Side-chain swaps in an antibody Fv against TatB

The target was the preprotein translocase subunit TatB from Bacillota, or possibly one domain of it: MVDARGCSCPEPVIMIKKALSSKESRYEMMVDSKNALENVTRFVKGEGYDVVVTEENGEYKLVITK

The starting binder was an antibody Fv with a heavy chain (HC) and a light chain (LC): VH: QVQLVQSGAEVKKPGASVKVSCKASGYTFTSNDINWMRQAPGQGLEWMGWINPDLGTATYADKFQGRVTFTLDTSISTAYMELSRLRSDDTAVYYCARETSKTFALDYWGQGTLVTVSS VL: DVVMTQSPLSLPVTLGQPASISCRSSQSVPYGEIGYLLHWYLQKPGQSPQLLIYLVSNRASGVPDRFSGSGSGTDFTLKISRVEAEDVGVYYCMQVLHLPDTFGQGTKLEIK

Co-folded model of the target and the binder:
Amino acid sequence: MVDARGCSCPEPVIMIKKALSSKESRYEMMVDSKNALENVTRFVKGEGYDVVVTEENGEYKLVITK
Amino acid sequence: QVQLVQSGAEVKKPGASVKVSCKASGYTFTSNDINWMRQAPGQGLEWMGWINPDLGTATYADKFQGRVTFTLDTSISTAYMELSRLRSDDTAVYYCARETSKTFALDYWGQGTLVTVSS
Amino acid sequence: DVVMTQSPLSLPVTLGQPASISCRSSQSVPYGEIGYLLHWYLQKPGQSPQLLIYLVSNRASGVPDRFSGSGSGTDFTLKISRVEAEDVGVYYCMQVLHLPDTFGQGTKLEIK
Repeated sequence: MVDARGCSCPEPVIMIKKALSSKESRYEMMVDSKNALENVTRFVKGEGYDVVVTEENGEYKLVITK
Repeated sequence: QVQLVQSGAEVKKPGASVKVSCKASGYTFTSNDINWMRQAPGQGLEWMGWINPDLGTATYADKFQGRVTFTLDTSISTAYMELSRLRSDDTAVYYCARETSKTFALDYWGQGTLVTVSS
Repeated sequence: DVVMTQSPLSLPVTLGQPASISCRSSQSVPYGEIGYLLHWYLQKPGQSPQLLIYLVSNRASGVPDRFSGSGSGTDFTLKISRVEAEDVGVYYCMQVLHLPDTFGQGTKLEIK
């Protein structure tokens, strides 16, 4: 679980880029802004991952899979 | 003030290994990743990878995968890079650098360690 | 890998004149709608590299305001408004979005 709530740009992308270096098949991440959600989603899709997003109370949970 | 101090120059034969140290001071060692780069004589900079001092996890550029290992001794705020099966084209100055937590920028660099590989 | 192409590779400049260094990436390195993960470093003769510009256009601490960075997409530029003798060295751009992180080839700035 990568928790990037309260983080400002570019920190959420940095955090997920570093997590993806473990080369696991599934990651979970939390962000709390649409800007962070959009940036992380674009990055991980560009790296060949699929993303499923769940929104609750202005926070976003990303499930990132390959 | 932040400082990274590297170990001294090394001369090695092909097939050997080298281990370069990078001692950090002036900040909380576990708060920033350490990156490793090299620079062959008269050539440009080449990124080798990074290590997370908090988690102990490393990422290596594919070119070095299987030959390079990054390690840590957090008790003395020191990062290590070990390169094995040395070839003459591994002759280079090796640098450690501190990565900023917000931008991936390398804001402080060690002084460099010359590794010469010759028969 | 993302290839970073700098031009020129050699840049002789008269003291007091402007200088401009180009860096082009083989892929875009975006961070959101407003940013790119691209940094510039200066390696002075006999020294370690030092951070000069981060995130395209932000000067690192202690960097004089005669240095500026700009660019978007795949094209980035470092400018020196008036070259001084202390500016001699090799300038590198670096992208840090796509693994592996990659540097440009370097631009050697010399006083002619």

The site was mostly helical. On the target, Cys9, Pro10, Val13, Ile14 and Phe43 offered nonpolar surface, Lys17, Lys18, Lys23 and Arg42 carried positive charge, Glu11 and Glu47 carried negative charge, and Ser21 and Asn39 added neutral polar groups. Numbering runs sequentially along each chain, not by an antibody scheme. All structures and outcomes here were computed by a structure prediction model, not measured, and real binding may differ.

The starting Fv, which the model could not place reliably on the target, served as the running best. The first swap was LC Y31L in CDR-L1, where the tyrosine had no assignable contacts. The modelled interaction stayed about the same, and the tyrosine was retained. The leucine design had no reliable placement either, so contacts could say nothing about this exchange of a ring for a branched chain.

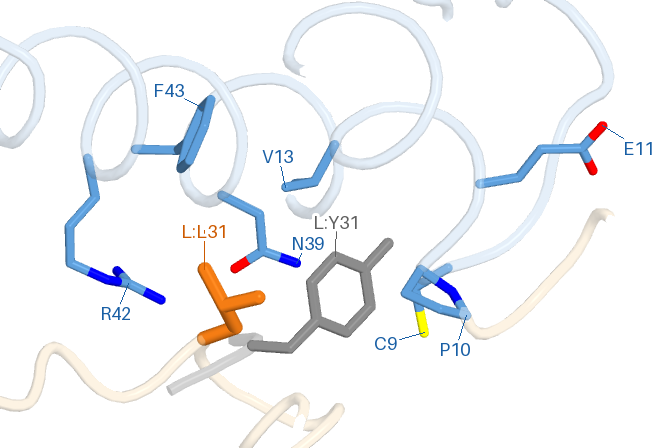
LC Y31L, with the old side chain in gray, the new one in orange, and target residues including Pro10, Val13 and Asn39 in blue. In every panel, a dashed line is a polar contact in that particular model; the text counts only contacts that most of the models share.

Next door, LC P30W replaced a proline, also without known partners, with tryptophan. This design had a weaker modelled interaction than the running best. Its position remained uncertain, but proline restricts the backbone, and removing it may have loosened CDR-L1.

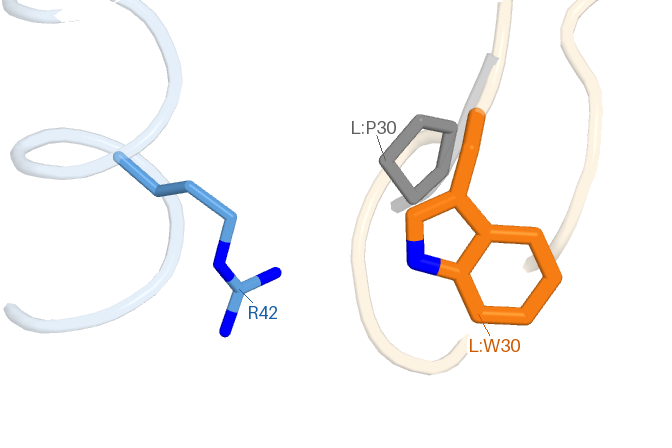
LC P30W with target Arg42.

HC L55K put a flexible, charged side chain in place of a CDR-H2 leucine whose contacts were likewise unknown. The modelled interaction got stronger, and this design became the running best. The Fv now had a defined position, although HC Lys55 made no consistent contact with the target. Lysine may suit an exposed spot better than leucine, but the contacts did not explain the gain.

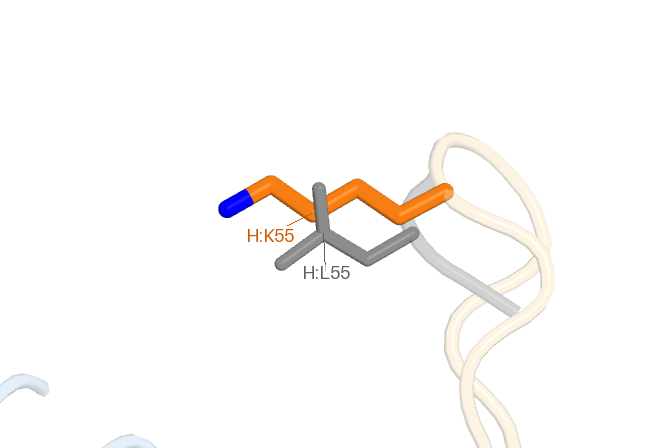
HC L55K, with no target residue near enough to draw.

With HC Lys55 carried forward, LC L99S changed a CDR-L3 leucine that rested against target Lys17 and Ser21. The swap weakened the modelled interaction. The Fv could no longer be placed with confidence, perhaps because small, polar serine could not cover the hydrocarbon stem of the target lysine as leucine had.

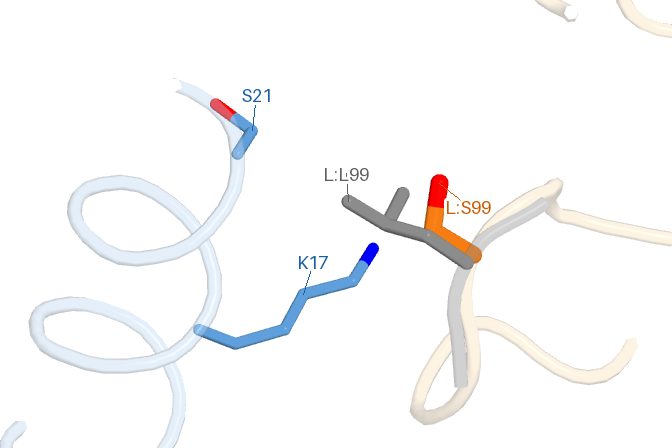
LC L99S with target Lys17 and Ser21.

LC Y31N returned to the CDR-L1 tyrosine, which now lay against target Cys9, Pro10 and Val13 and made a backbone hydrogen bond to target Asn39. The modelled interaction got weaker, and the placement became unreliable. Asparagine probably offered too little nonpolar surface for this patch. The neutral result with leucine fitted that idea, though it came from an Fv that was already poorly placed.

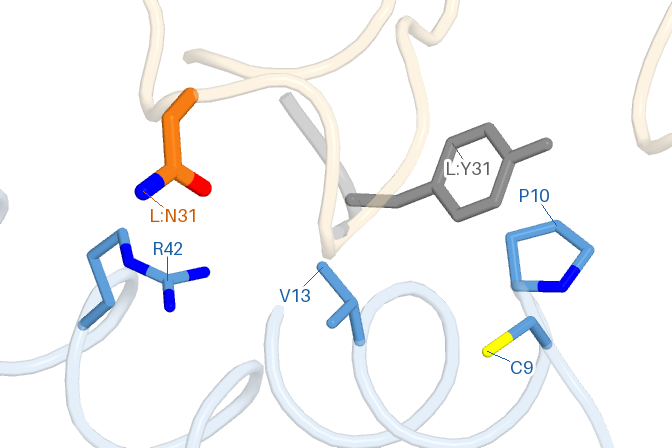
LC Y31N laid onto the earlier design's pose, with target Cys9, Pro10, Val13 and Arg42.

In CDR-H3, HC F104W enlarged an aromatic side chain that leaned on target Ile14. A far weaker modelled interaction followed, with no dependable arrangement of the complex. The likely reason was limited room, since tryptophan keeps the aromatic character but needs space for a second ring.

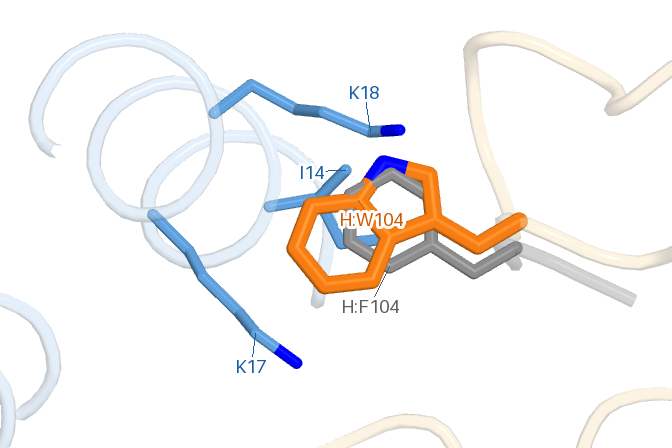
HC F104W with target Ile14, Lys17 and Lys18.

HC T59D altered a CDR-H2 threonine that both touched target Ser21 and hydrogen bonded to it. The modelled interaction came out weaker, and the new contacts could not be read with confidence. Threonine can donate a hydrogen bond and pack through its methyl group, and a carboxylate was probably a poor substitute for that combination.

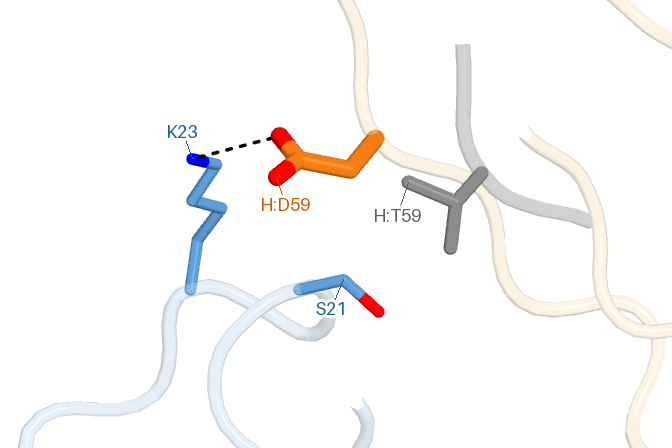
HC T59D with target Ser21 and Lys23.

HC K102Q removed the charge from a CDR-H3 lysine that only grazed target Pro10 and Glu11. The modelled interaction became much weaker, and the Fv lost its settled position. Opposite charges attract beyond the range of close packing, so the lysine may have been drawn to target Glu11 more than its light contact suggested.

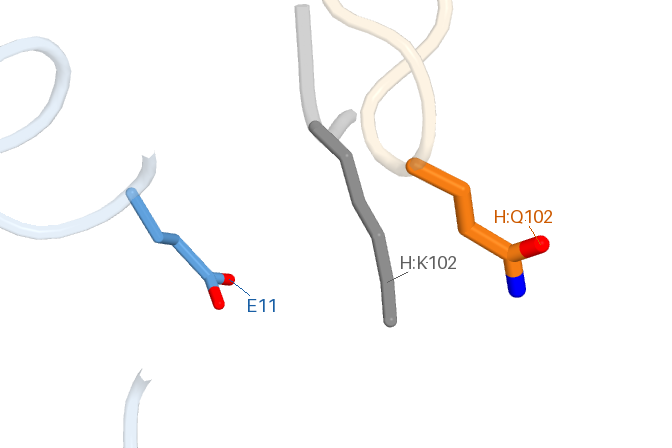
HC K102Q with target Glu11.

LC G32K added a long, positive side chain at a CDR-L1 glycine that brushed target Asn39 and Arg42. Compared with the running best, the modelled interaction was weaker. No trustworthy placement emerged. The lysine may have been repelled by target Arg42, or the loop may have needed the small size and backbone freedom of glycine.

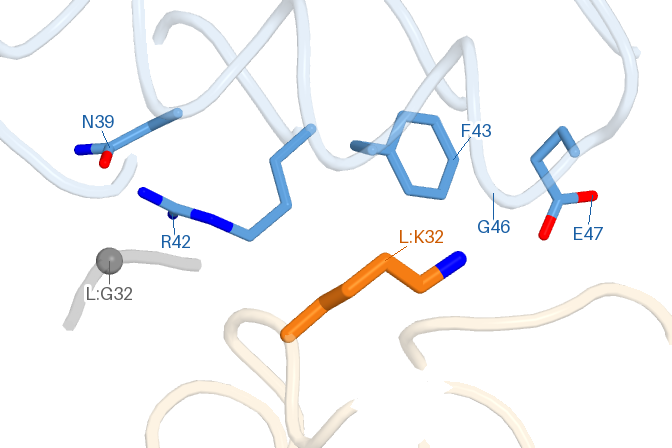
LC G32K laid onto the earlier design's pose, with target residues including Asn39, Arg42 and Phe43.

LC D101E lengthened a CDR-L3 aspartate that formed a salt bridge with target Lys17. This made the modelled interaction far weaker and left the complex ill defined. Because the charge was unchanged, geometry was the likely cause: one extra methylene can carry a carboxylate past its partner or crowd its neighbors.

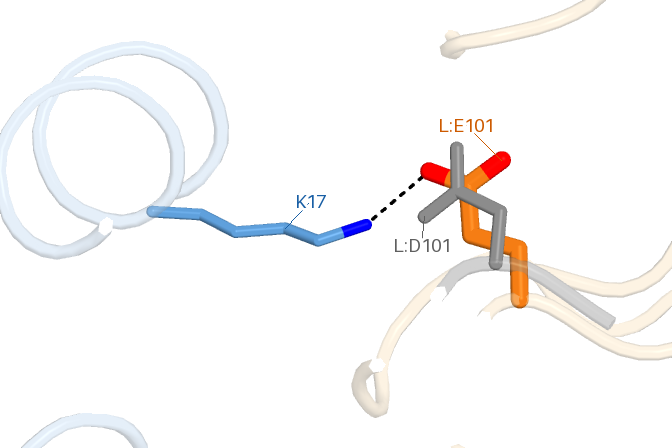
LC D101E with target Lys17.

In CDR-H1, HC D33Y put an aromatic ring where an aspartate had made a salt bridge with target Lys18. The modelled interaction weakened. The model gave no firm position for this design, and the simplest inference was that neutral tyrosine could not replace the charge pairing.

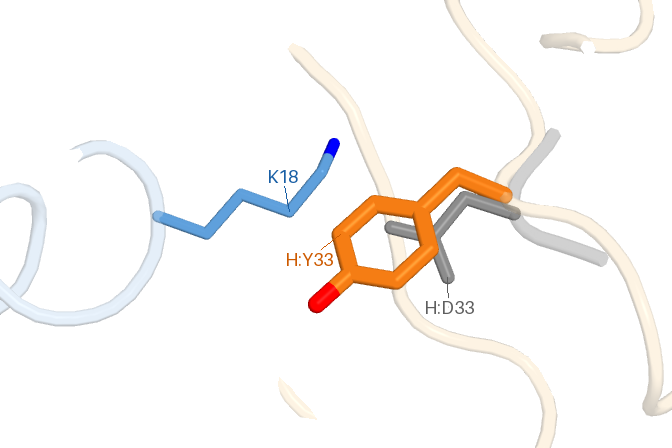
HC D33Y with target Lys18.

HC D33N exchanged the same partner of target Lys18 for its amide, which has nearly the same shape. Here the modelled interaction was far weaker than in the running best, again without a firm position. Both swaps pointed to a need for the negative charge, although the contacts did not show why asparagine fared worse than tyrosine.

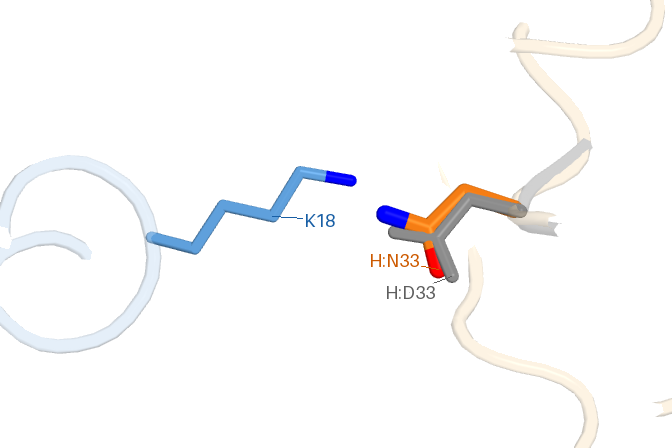
HC D33N laid onto the earlier design's pose, with target Lys18.

LC I34N made a nonpolar CDR-L1 residue polar, at a position with no lasting target contact. The modelled interaction grew stronger, and the swap joined HC L55K in the running best. LC Asn34 had no lasting contact either, but elsewhere HC Lys102 now packed against target Glu11 and formed a salt bridge with it. The benefit was probably indirect, perhaps through a small change in how the loops sat.

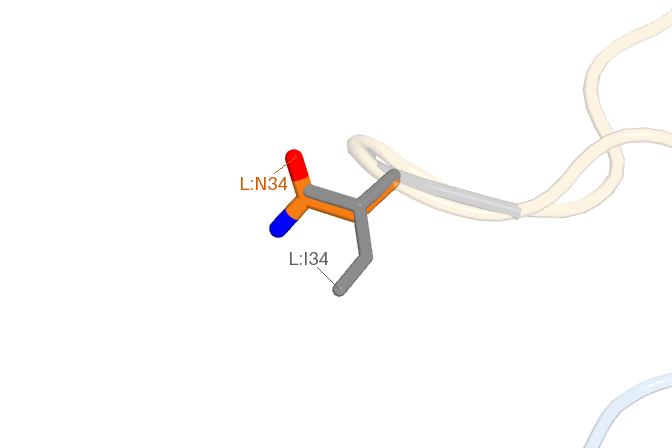
LC I34N, with no target residue close enough to show.

On that background, LC D101N neutralized the aspartate paired with target Lys17. The result was a much weaker modelled interaction and an uncertain placement. Glutamate had kept the charge and asparagine kept the size, yet neither could stand in, so this position appeared to need both properties together.

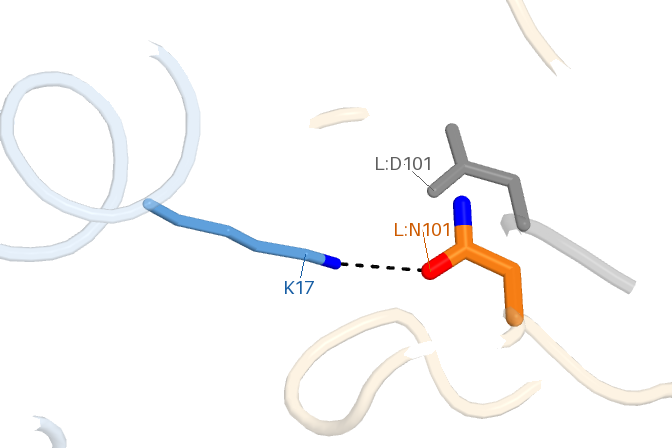
LC D101N with target Lys17.

HC F104G removed the side chain of the CDR-H3 phenylalanine, which in the running best pressed against target Ile14 and Lys18. The modelled interaction became far stronger, making this the running best, with both earlier swaps retained. HC Gly104 only skimmed target Ile14, and HC Lys102 lost its packing on target Glu11 while keeping the salt bridge. Added contacts therefore did not explain the gain. Taken with the tryptophan result, it suggested that bulk here crowded the target helix or strained the loop.

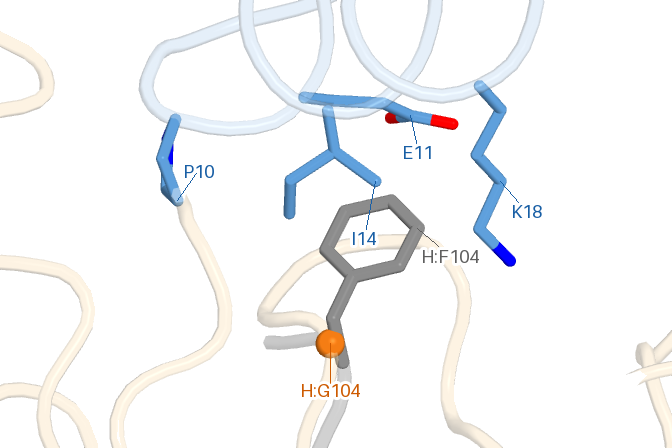
HC F104G with target Pro10, Glu11, Ile14 and Lys18.

HC E99P replaced a CDR-H3 glutamate that held target Lys18 in a salt bridge. The modelled interaction got far weaker. Proline made no stable contact with the target, so the lost charge pair was a likely cause. Its ring may also have distorted the loop, and this one swap could not separate the two effects.

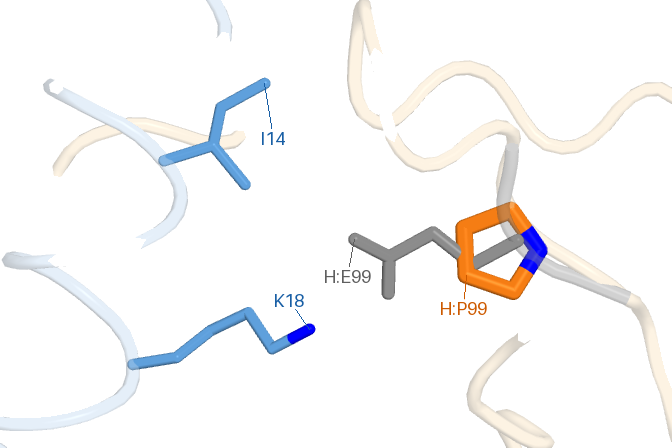
HC E99P with target Ile14 and Lys18.

LC L37I moved the branch point of a CDR-L1 side chain that lay across target Pro10 and Ile14. With this swap the modelled interaction was weaker. The isoleucine still met target Pro10 but no longer reached target Ile14, which suggested that the shape of leucine was needed to span both.

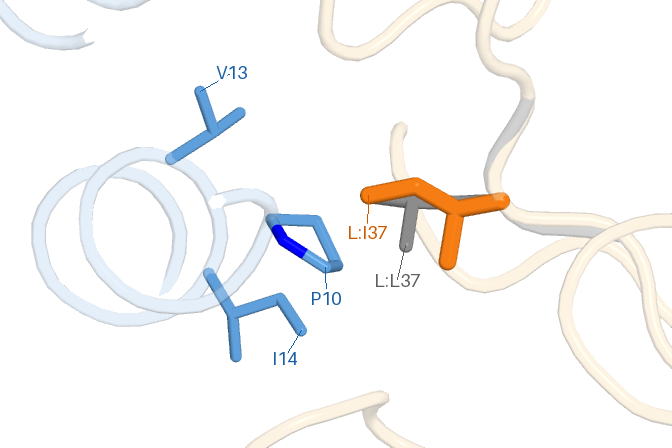
LC L37I with target Pro10, Val13 and Ile14.

HC S101V changed a CDR-H3 serine in slight contact with target Glu11 and Ile14. The modelled interaction was essentially unchanged, so the running best kept its serine. Valine did pack against target Glu11, but nonpolar contact with a charged residue presumably added little.

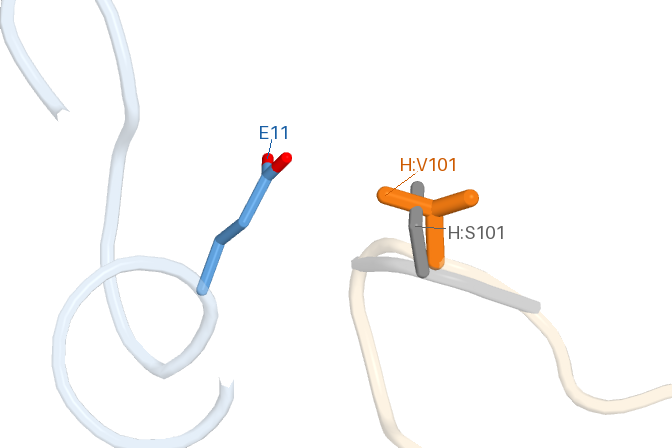
HC S101V with target Glu11.

The overall best design carried HC L55K, HC F104G and LC I34N. Its modelled interaction was far stronger than that of the start, and its interface was predicted with confidence.

Its sequence was: VH: QVQLVQSGAEVKKPGASVKVSCKASGYTFTSNDINWMRQAPGQGLEWMGWINPDKGTATYADKFQGRVTFTLDTSISTAYMELSRLRSDDTAVYYCARETSKTGALDYWGQGTLVTVSS VL: DVVMTQSPLSLPVTLGQPASISCRSSQSVPYGENGYLLHWYLQKPGQSPQLLIYLVSNRASGVPDRFSGSGSGTDFTLKISRVEAEDVGVYYCMQVLHLPDTFGQGTKLEIK

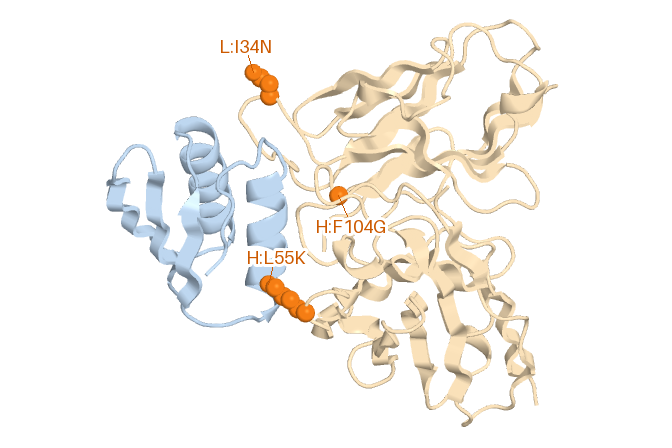
The whole final complex, with the target in pale blue, the binder in pale orange and the side chains that differ from the start as orange spheres.

The predictions favored a binder that met this target's charges with well-placed partners. HC Asp33 and HC Glu99 both paired with target Lys18, LC Asp101 with target Lys17, and HC Lys102 with target Glu11. Hydrogen bonds ran from HC Thr59 to target Ser21 and from LC His98 to target Glu47, while backbone hydrogen bonds linked LC Val96 with target Lys17 and LC Tyr31 with target Asn39.

Around these polar contacts, the predictions favored nonpolar side chains of matching shape: LC Tyr31 over target Cys9, Pro10 and Val13, LC Leu37 across target Pro10 and Ile14, and LC Leu99 against target Lys17 and Ser21. Further packing, never probed by a swap, came from HC Trp50 on target Lys17 and Lys18, LC Leu55 on target Pro10, and LC Leu97 on target Phe43.

The model also preferred glycine to an aromatic ring at HC position 104, and polar residues at HC position 55 and LC position 34, neither of which held a steady contact. It disfavored neutralizing any salt-bridge partner, lengthening LC Asp101, putting an acid in place of HC Thr59, shrinking or rebranching the tested packing residues of a well-placed Fv, and introducing large side chains at LC Pro30 or LC Gly32.